Engineer: An aspartate on one strand of the target, bacterial 3-isopropylmalate dehydratase, meets both an arginine and a serine of our starting nanobody.

The target sequence is: MSISNTIVVDGKVWKFGDDINTDFMAPSFSKGMEWEQAKKTILHIHEGFTEGVAEGDVIVAGANFGCGSSRQQAPANLKMLGIGCVVAESFGRIFFRNAVAIALPVMACPGISEAFNEGDDLQLDFEKSLVKNVTQGTEMQGALMPEDLLKIVRAGGVMAVLKEEAAA

The starting binder is: QVQLVESGGGMVQPGGSLRLSCAASGFTFSKYRMSWVRRAPGKGPEWVSSIRYDGRSKLYADSVKGRFTISRDNAKNTLYLQMNSLKPEDTALYYCAKGNGYFVGDFADWGQGTQVTVSS

A model of the two together, with the target as the first chain:
Amino acid sequence: MSISNTIVVDGKVWKFGDDINTDFMAPSFSKGMEWEQAKKTILHIHEGFTEGVAEGDVIVAGANFGCGSSRQQAPANLKMLGIGCVVAESFGRIFFRNAVAIALPVMACPGISEAFNEGDDLQLDFEKSLVKNVTQGTEMQGALMPEDLLKIVRAGGVMAVLKEEAAA
Amino acid sequence: QVQLVESGGGMVQPGGSLRLSCAASGFTFSKYRMSWVRRAPGKGPEWVSSIRYDGRSKLYADSVKGRFTISRDNAKNTLYLQMNSLKPEDTALYYCAKGNGYFVGDFADWGQGTQVTVSS
Repeated sequence: MSISNTIVVDGKVWKFGDDINTDFMAPSFSKGMEWEQAKKTILHIHEGFTEGVAEGDVIVAGANFGCGSSRQQAPANLKMLGIGCVVAESFGRIFFRNAVAIALPVMACPGISEAFNEGDDLQLDFEKSLVKNVTQGTEMQGALMPEDLLKIVRAGGVMAVLKEEAAA
Repeated sequence: QVQLVESGGGMVQPGGSLRLSCAASGFTFSKYRMSWVRRAPGKGPEWVSSIRYDGRSKLYADSVKGRFTISRDNAKNTLYLQMNSLKPEDTALYYCAKGNGYFVGDFADWGQGTQVTVSS
């Protein structure tokens, strides 16, 4: 198949600080809301985030992204918003596992907070674990992706091919 | 419901030019990556080009780089492909594709395609 050069995330950076807990991603008070209303509550500490975020955009965060109590809905909400990946100094252990389980790409990358400003263009090559700040013209090496996540990445490419063959 | 309608295909001689258009509806166009994919006779699909939702990142397959230009008009919900210096190898059914999240090559929806034929 000729679509093999497309395992790249390419999105605008939304920057957060340390200790962004799962209550910010799946607030209890949003339970029972319809999605169009509930999505406005996600990470509302960043004014304009849910109004401005677009498919494939990237969260860059500090230490302990997804800390706090276990919330399967937290990574699911980020995925439903269209977040292409989360790159952080470090992650809450349970959040990281839940994100991988639903194929939300996550990558630990020490130094990422210093390397990116809000609105910078980020490209991520999953096969090389290479993170580019396209806006500033710099590169850095991120942590290796978990094998389970890489398998899901490759399966996403296969699904695109299957949809094309079905349309033909 | 997502709808993608391609147009602008036709027959041209080698070295000629065509401009493809894709009218999009049923989704918030300005929030999604859009791509062109082509299928030549007897071959599988080939990714041609992608453009990010904001128009600031444009990517091309090596086979078309320098000859094709992707663009979008978010006010008109329209994707374009300017094809210059066309070659017989560019003969294909060209599809407009809507992105589906994480990777440039992930696609959720496709149009019916528009035929481009390059021959003397």

Analyst: Every structure and binding outcome here is a computed prediction, and none comes from an assay. Numbering is sequential along each chain, with no antibody scheme. Each variant is compared with the incumbent, the best design so far.

Engineer: Tell me whether the Y53V variant gains or loses affinity.

Analyst: It loses predicted affinity. Binder Tyr53, in CDR2, rests against target Ala54 and Asp57 and hydrogen-bonds to that aspartate. Valine lacks both the reach and the hydroxyl, a plausible cause, though the variant cannot be placed reliably on the target.

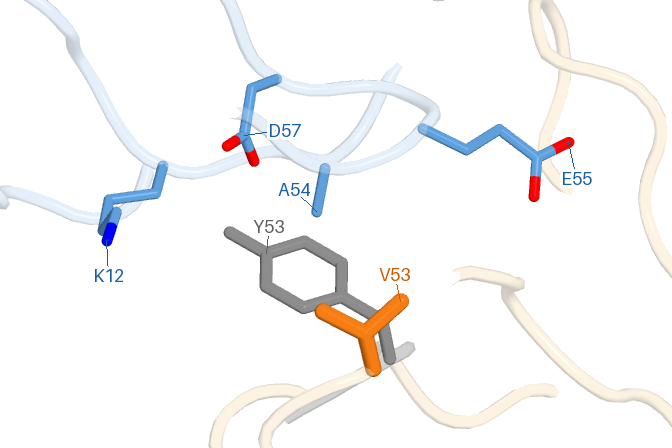
Y53V beside target Lys12, Ala54, Glu55 and Asp57, with the old side chain gray, the new one orange and target residues blue. Only one of the repeated predictions is pictured each time, with dashes for its possible hydrogen bonds; only those that persist from model to model count as bonds in the text.

Engineer: Is R33V something I'd regret ordering?

Analyst: Probably; modelled binding gets worse. Binder Arg33, in CDR1, only grazes target Glu55, and the variant has no dependable binding geometry. That faint contact doesn't explain the loss.

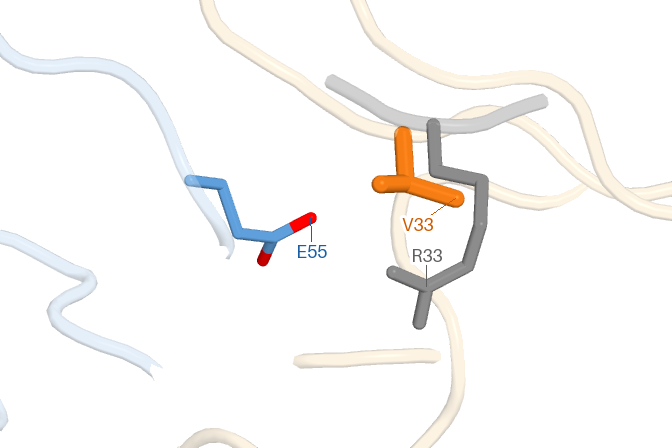
R33V beside target Glu55.

Engineer: After Y102S, does the nanobody bind more or less avidly?

Analyst: Far more avidly, by prediction, so this becomes the incumbent. Binder Tyr102, in CDR3, lies against target Lys79, Ile83, Gly84 and Pro105. Serine still touches Gly84 and Pro105 and adds a hydrogen bond to the Gly84 backbone. The binder shifts: its Ser57 bonds to target Gln123, and its Trp110 leaves target Glu164. A small polar side chain may let the loop sit better.

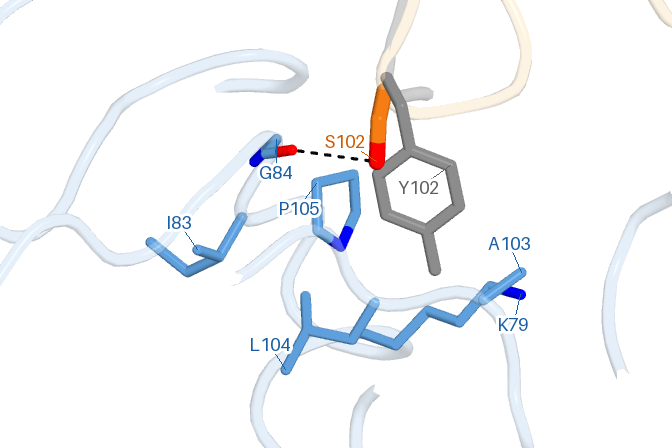
Y102S among target Lys79, Ile83, Gly84 and Pro105.

Engineer: Tell me whether R33S affects binding.

Analyst: It seems to: predicted binding weakens greatly. In the new incumbent, binder Arg33 forms a salt bridge with target Asp10 and hydrogen-bonds to its backbone. Serine, like valine earlier, leaves the placement uncertain. Both are short and neutral, suggesting that length and positive charge matter here.

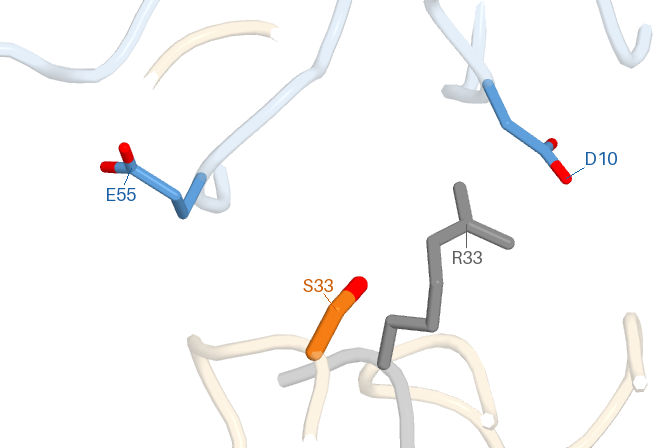
R33S with target Asp10 and Glu55.

Engineer: Is G101N an improvement or a regression?

Analyst: A large computed regression. This CDR3 position keeps its backbone hydrogen bond to target Glu55, while binder Ser57 loses its bond to target Gln123. That hardly accounts for the drop; perhaps the loop needs glycine's conformational freedom.

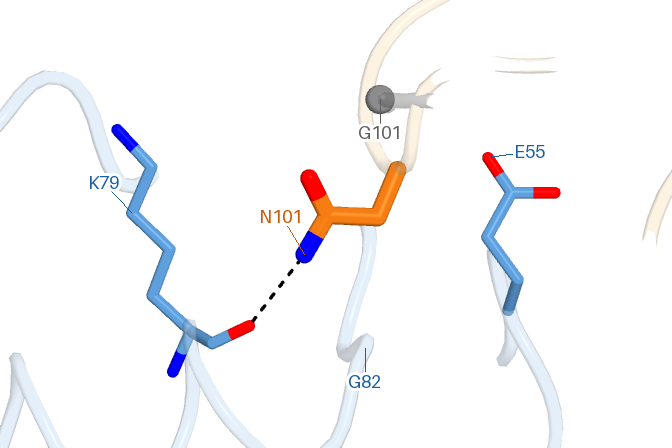
G101N near target Glu55, Lys79 and Gly82.

Engineer: Claim: L59Y binds better than the incumbent. Agree or disagree?

Analyst: Agree, it is predicted to bind better and is carried forward. Binder Leu59, in CDR2, merely brushes target Val8, Asp10 and Gln123. Tyrosine settles against Val8 and Asp10 and hydrogen-bonds to Asp10 and Gln123. Its ring and hydroxyl apparently outweigh the loss of bonds from binder Arg33 to the target Asp10 backbone and from binder Ser57 to target Gln123.

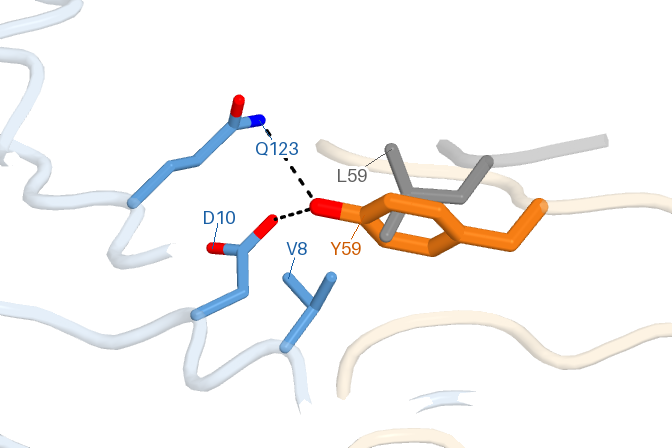
L59Y beside target Val8, Asp10 and Gln123.

Engineer: Does S102L gain or lose affinity?

Analyst: It loses a great deal of predicted affinity. Leucine gives up serine's bond to target Gly84 and only skims target Val9, Gly84 and Val153. The binder moves, and its Tyr59 and Val104 lose their packing against target Asp10 and Val8, respectively. With tyrosine also inferior, this spot seems to prefer something small and polar.

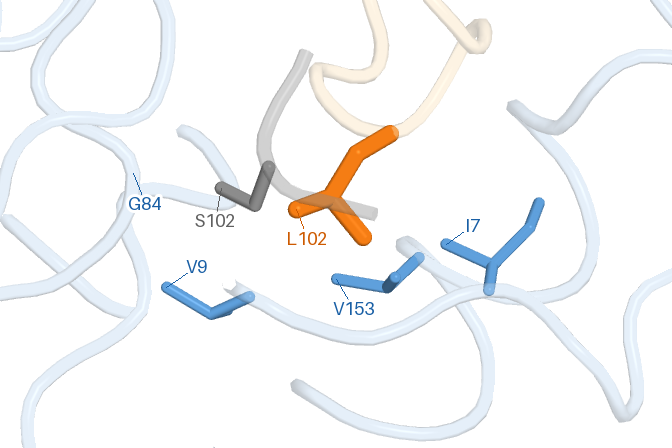
S102L with target Ile7, Val9, Gly84 and Val153, the old binder superimposed on the new pose.

Engineer: Would I regret ordering F103I?

Analyst: Probably; computed binding gets much worse. Binder Phe103, in CDR3, nestles among target Thr6, Ile7, Val9, Pro105, Phe126 and Val153. Isoleucine holds no lasting contact, and the binder repositions, its Trp47 meeting target Ile3. This largely hydrophobic patch probably needs the broad ring to fill it.

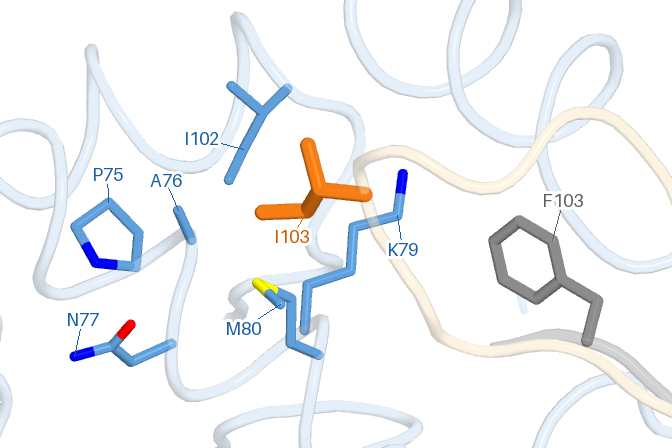
F103I with target Pro75, Lys79, Met80 and Ile102, the old binder superimposed on the new pose.

Engineer: After R52F/Y59W, is binding more or less avid?

Analyst: Far less avid in the prediction, with no trustworthy placement. In the incumbent's CDR2, Arg52 lies against target Asp10 and Gly11 and forms salt bridges with target Asp10 and Asp121. Phenylalanine removes that charge, while tryptophan removes the hydroxyl of binder Tyr59. Either could hurt at this acidic patch, but their effects can't be separated.

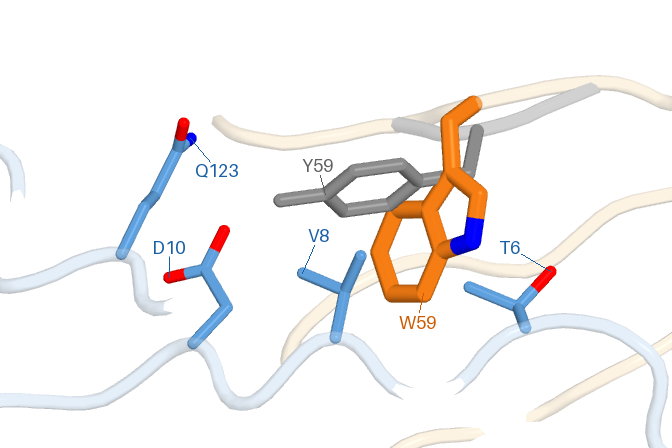
Y59W with target Thr6, Val8, Asp10 and Gln123, the variant superimposed on the earlier design's pose.

Engineer: Does V104Y affect binding?

Analyst: It seems to: modelled binding weakens sharply. Binder Val104, in CDR3, sits against target Val8, and their backbones hydrogen-bond. Tyrosine finds no stable contact. As the binder shifts, its Ser102 loses the bond to target Gly84 and contact with target Pro105, and its Phe103 leaves target Val9. New contacts elsewhere don't compensate. The larger ring likely disrupts the backbone pairing.

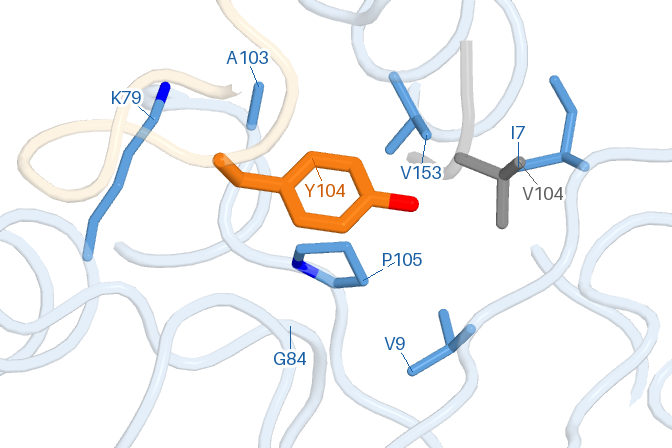
V104Y with target Ile7, Val9, Gly84 and Pro105, the old binder superimposed on the new pose.

Engineer: Is F107L an improvement or a regression?

Analyst: Neither; it is predicted to perform on par, so the incumbent stays. Binder Phe107, in CDR3, has no persistent target contact at this stage. Leucine lightly touches target Ala160, and binder Gly105 gains a backbone bond with target Thr6, without evident benefit.

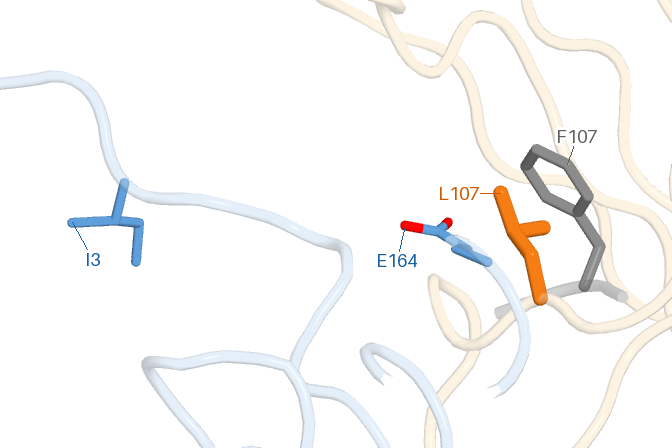
F107L with target Ile3 and Glu164.

Engineer: Claim: Y59K binds better than the incumbent. Agree?

Analyst: Disagree; it is expected to bind far worse. Lysine still touches target Asp10 but loses tyrosine's contact with target Val8 and its hydrogen bonds to target Asp10 and Gln123. No salt bridge replaces them, so a nearby acid doesn't guarantee that a positive charge helps.

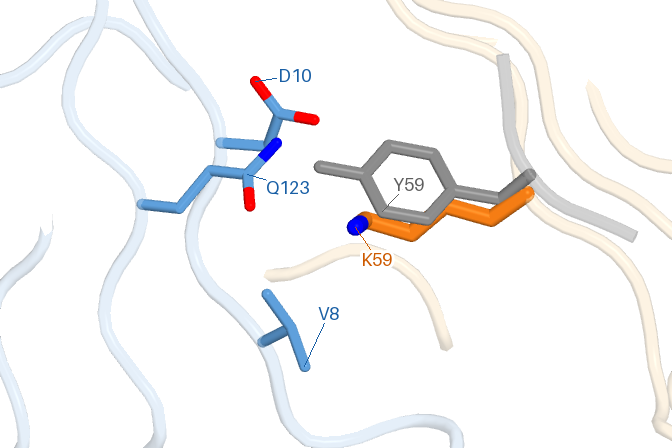
Y59K beside target Val8, Asp10 and Gln123.

Engineer: Tell me whether R56K/N100R gains or loses affinity.

Analyst: It gains predicted affinity, and both mutations are kept. In CDR2, Lys56 preserves arginine's salt bridge to target Asp121, though it sits near the like-charged target Lys12. In CDR3, Arg100 forms a salt bridge with target Glu55, which asparagine scarcely reaches. Binder Trp47 also meets target Ile3, and binder Tyr53 bonds to the backbone of target Lys12. Neither mutation can take the credit alone.

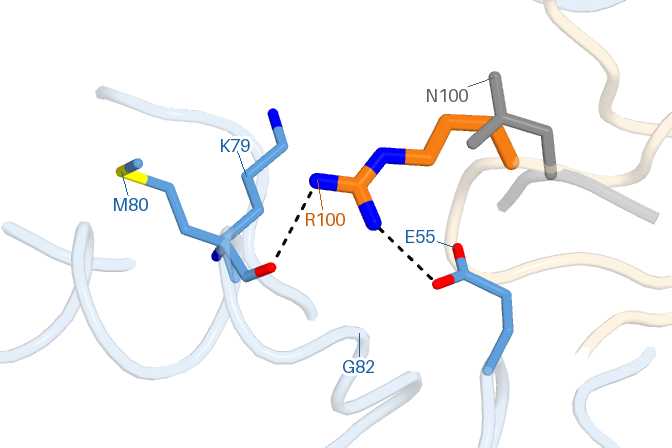
N100R near target Glu55, Lys79, Met80 and Gly82.

Engineer: Is A108Y something I'd regret ordering?

Analyst: Probably; predicted binding gets worse. Neither alanine nor tyrosine at this CDR3 position touches the target consistently, so the contacts leave the loss unexplained.

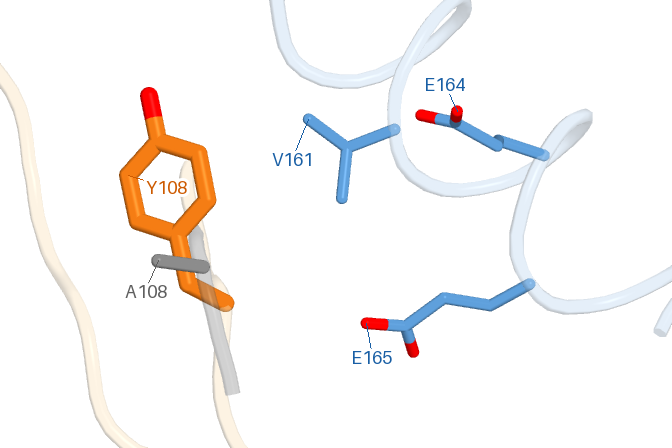
A108Y with target Val161, Glu164 and Glu165.

Engineer: After R100V, does it bind more or less avidly?

Analyst: Apparently neither; computed binding looks about the same, and the incumbent stays. Valine gives up the salt bridge and only grazes target Glu55. That bridge therefore seems dispensable, which cautions against crediting it for the gain from R56K/N100R.

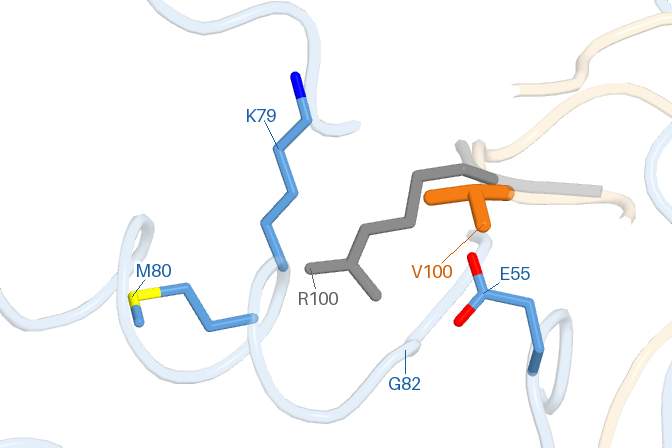
R100V near target Glu55, Lys79, Met80 and Gly82.

Engineer: Which design comes out best overall?

Analyst: The one carrying R56K/L59Y/N100R/Y102S. It is predicted to bind far better than the start, with a confidently modelled interface.

Its sequence is: QVQLVESGGGMVQPGGSLRLSCAASGFTFSKYRMSWVRRAPGKGPEWVSSIRYDGKSKYYADSVKGRFTISRDNAKNTLYLQMNSLKPEDTALYYCAKGRGSFVGDFADWGQGTQVTVSS

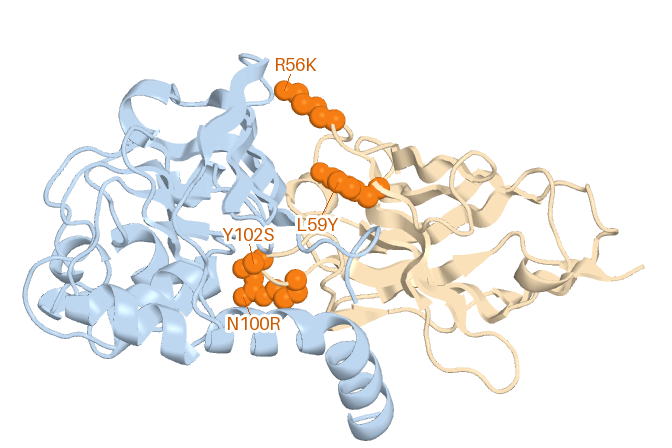
The whole final complex, with the target pale blue, the binder pale orange and side chains that differ from the start as orange spheres.

Engineer: What does this target want from a binder?

Analyst: Around target Asp10 and Asp121, the predictions favor long, positive binder side chains: Arg33, Lys56 and probably Arg52, although the last two are never changed alone. They also favor tyrosines that combine packing with hydrogen bonding, binder Tyr53 at target Asp57 and binder Tyr59 at target Val8, Asp10 and Gln123.

In the binder's CDR3, they favor a close fit: Gly101 with no side chain, small polar Ser102 against target Gly84, aromatic Phe103 in the hydrophobic patch, and compact Val104 paired with target Val8. Binder positions 100 and 107 look more forgiving, accepting valine and leucine respectively.

The binder changes they disfavor are shortening Arg33, replacing the rings at 53, 59 or 103 with non-aromatic side chains, and adding bulk at 101, 102, 104 or 108.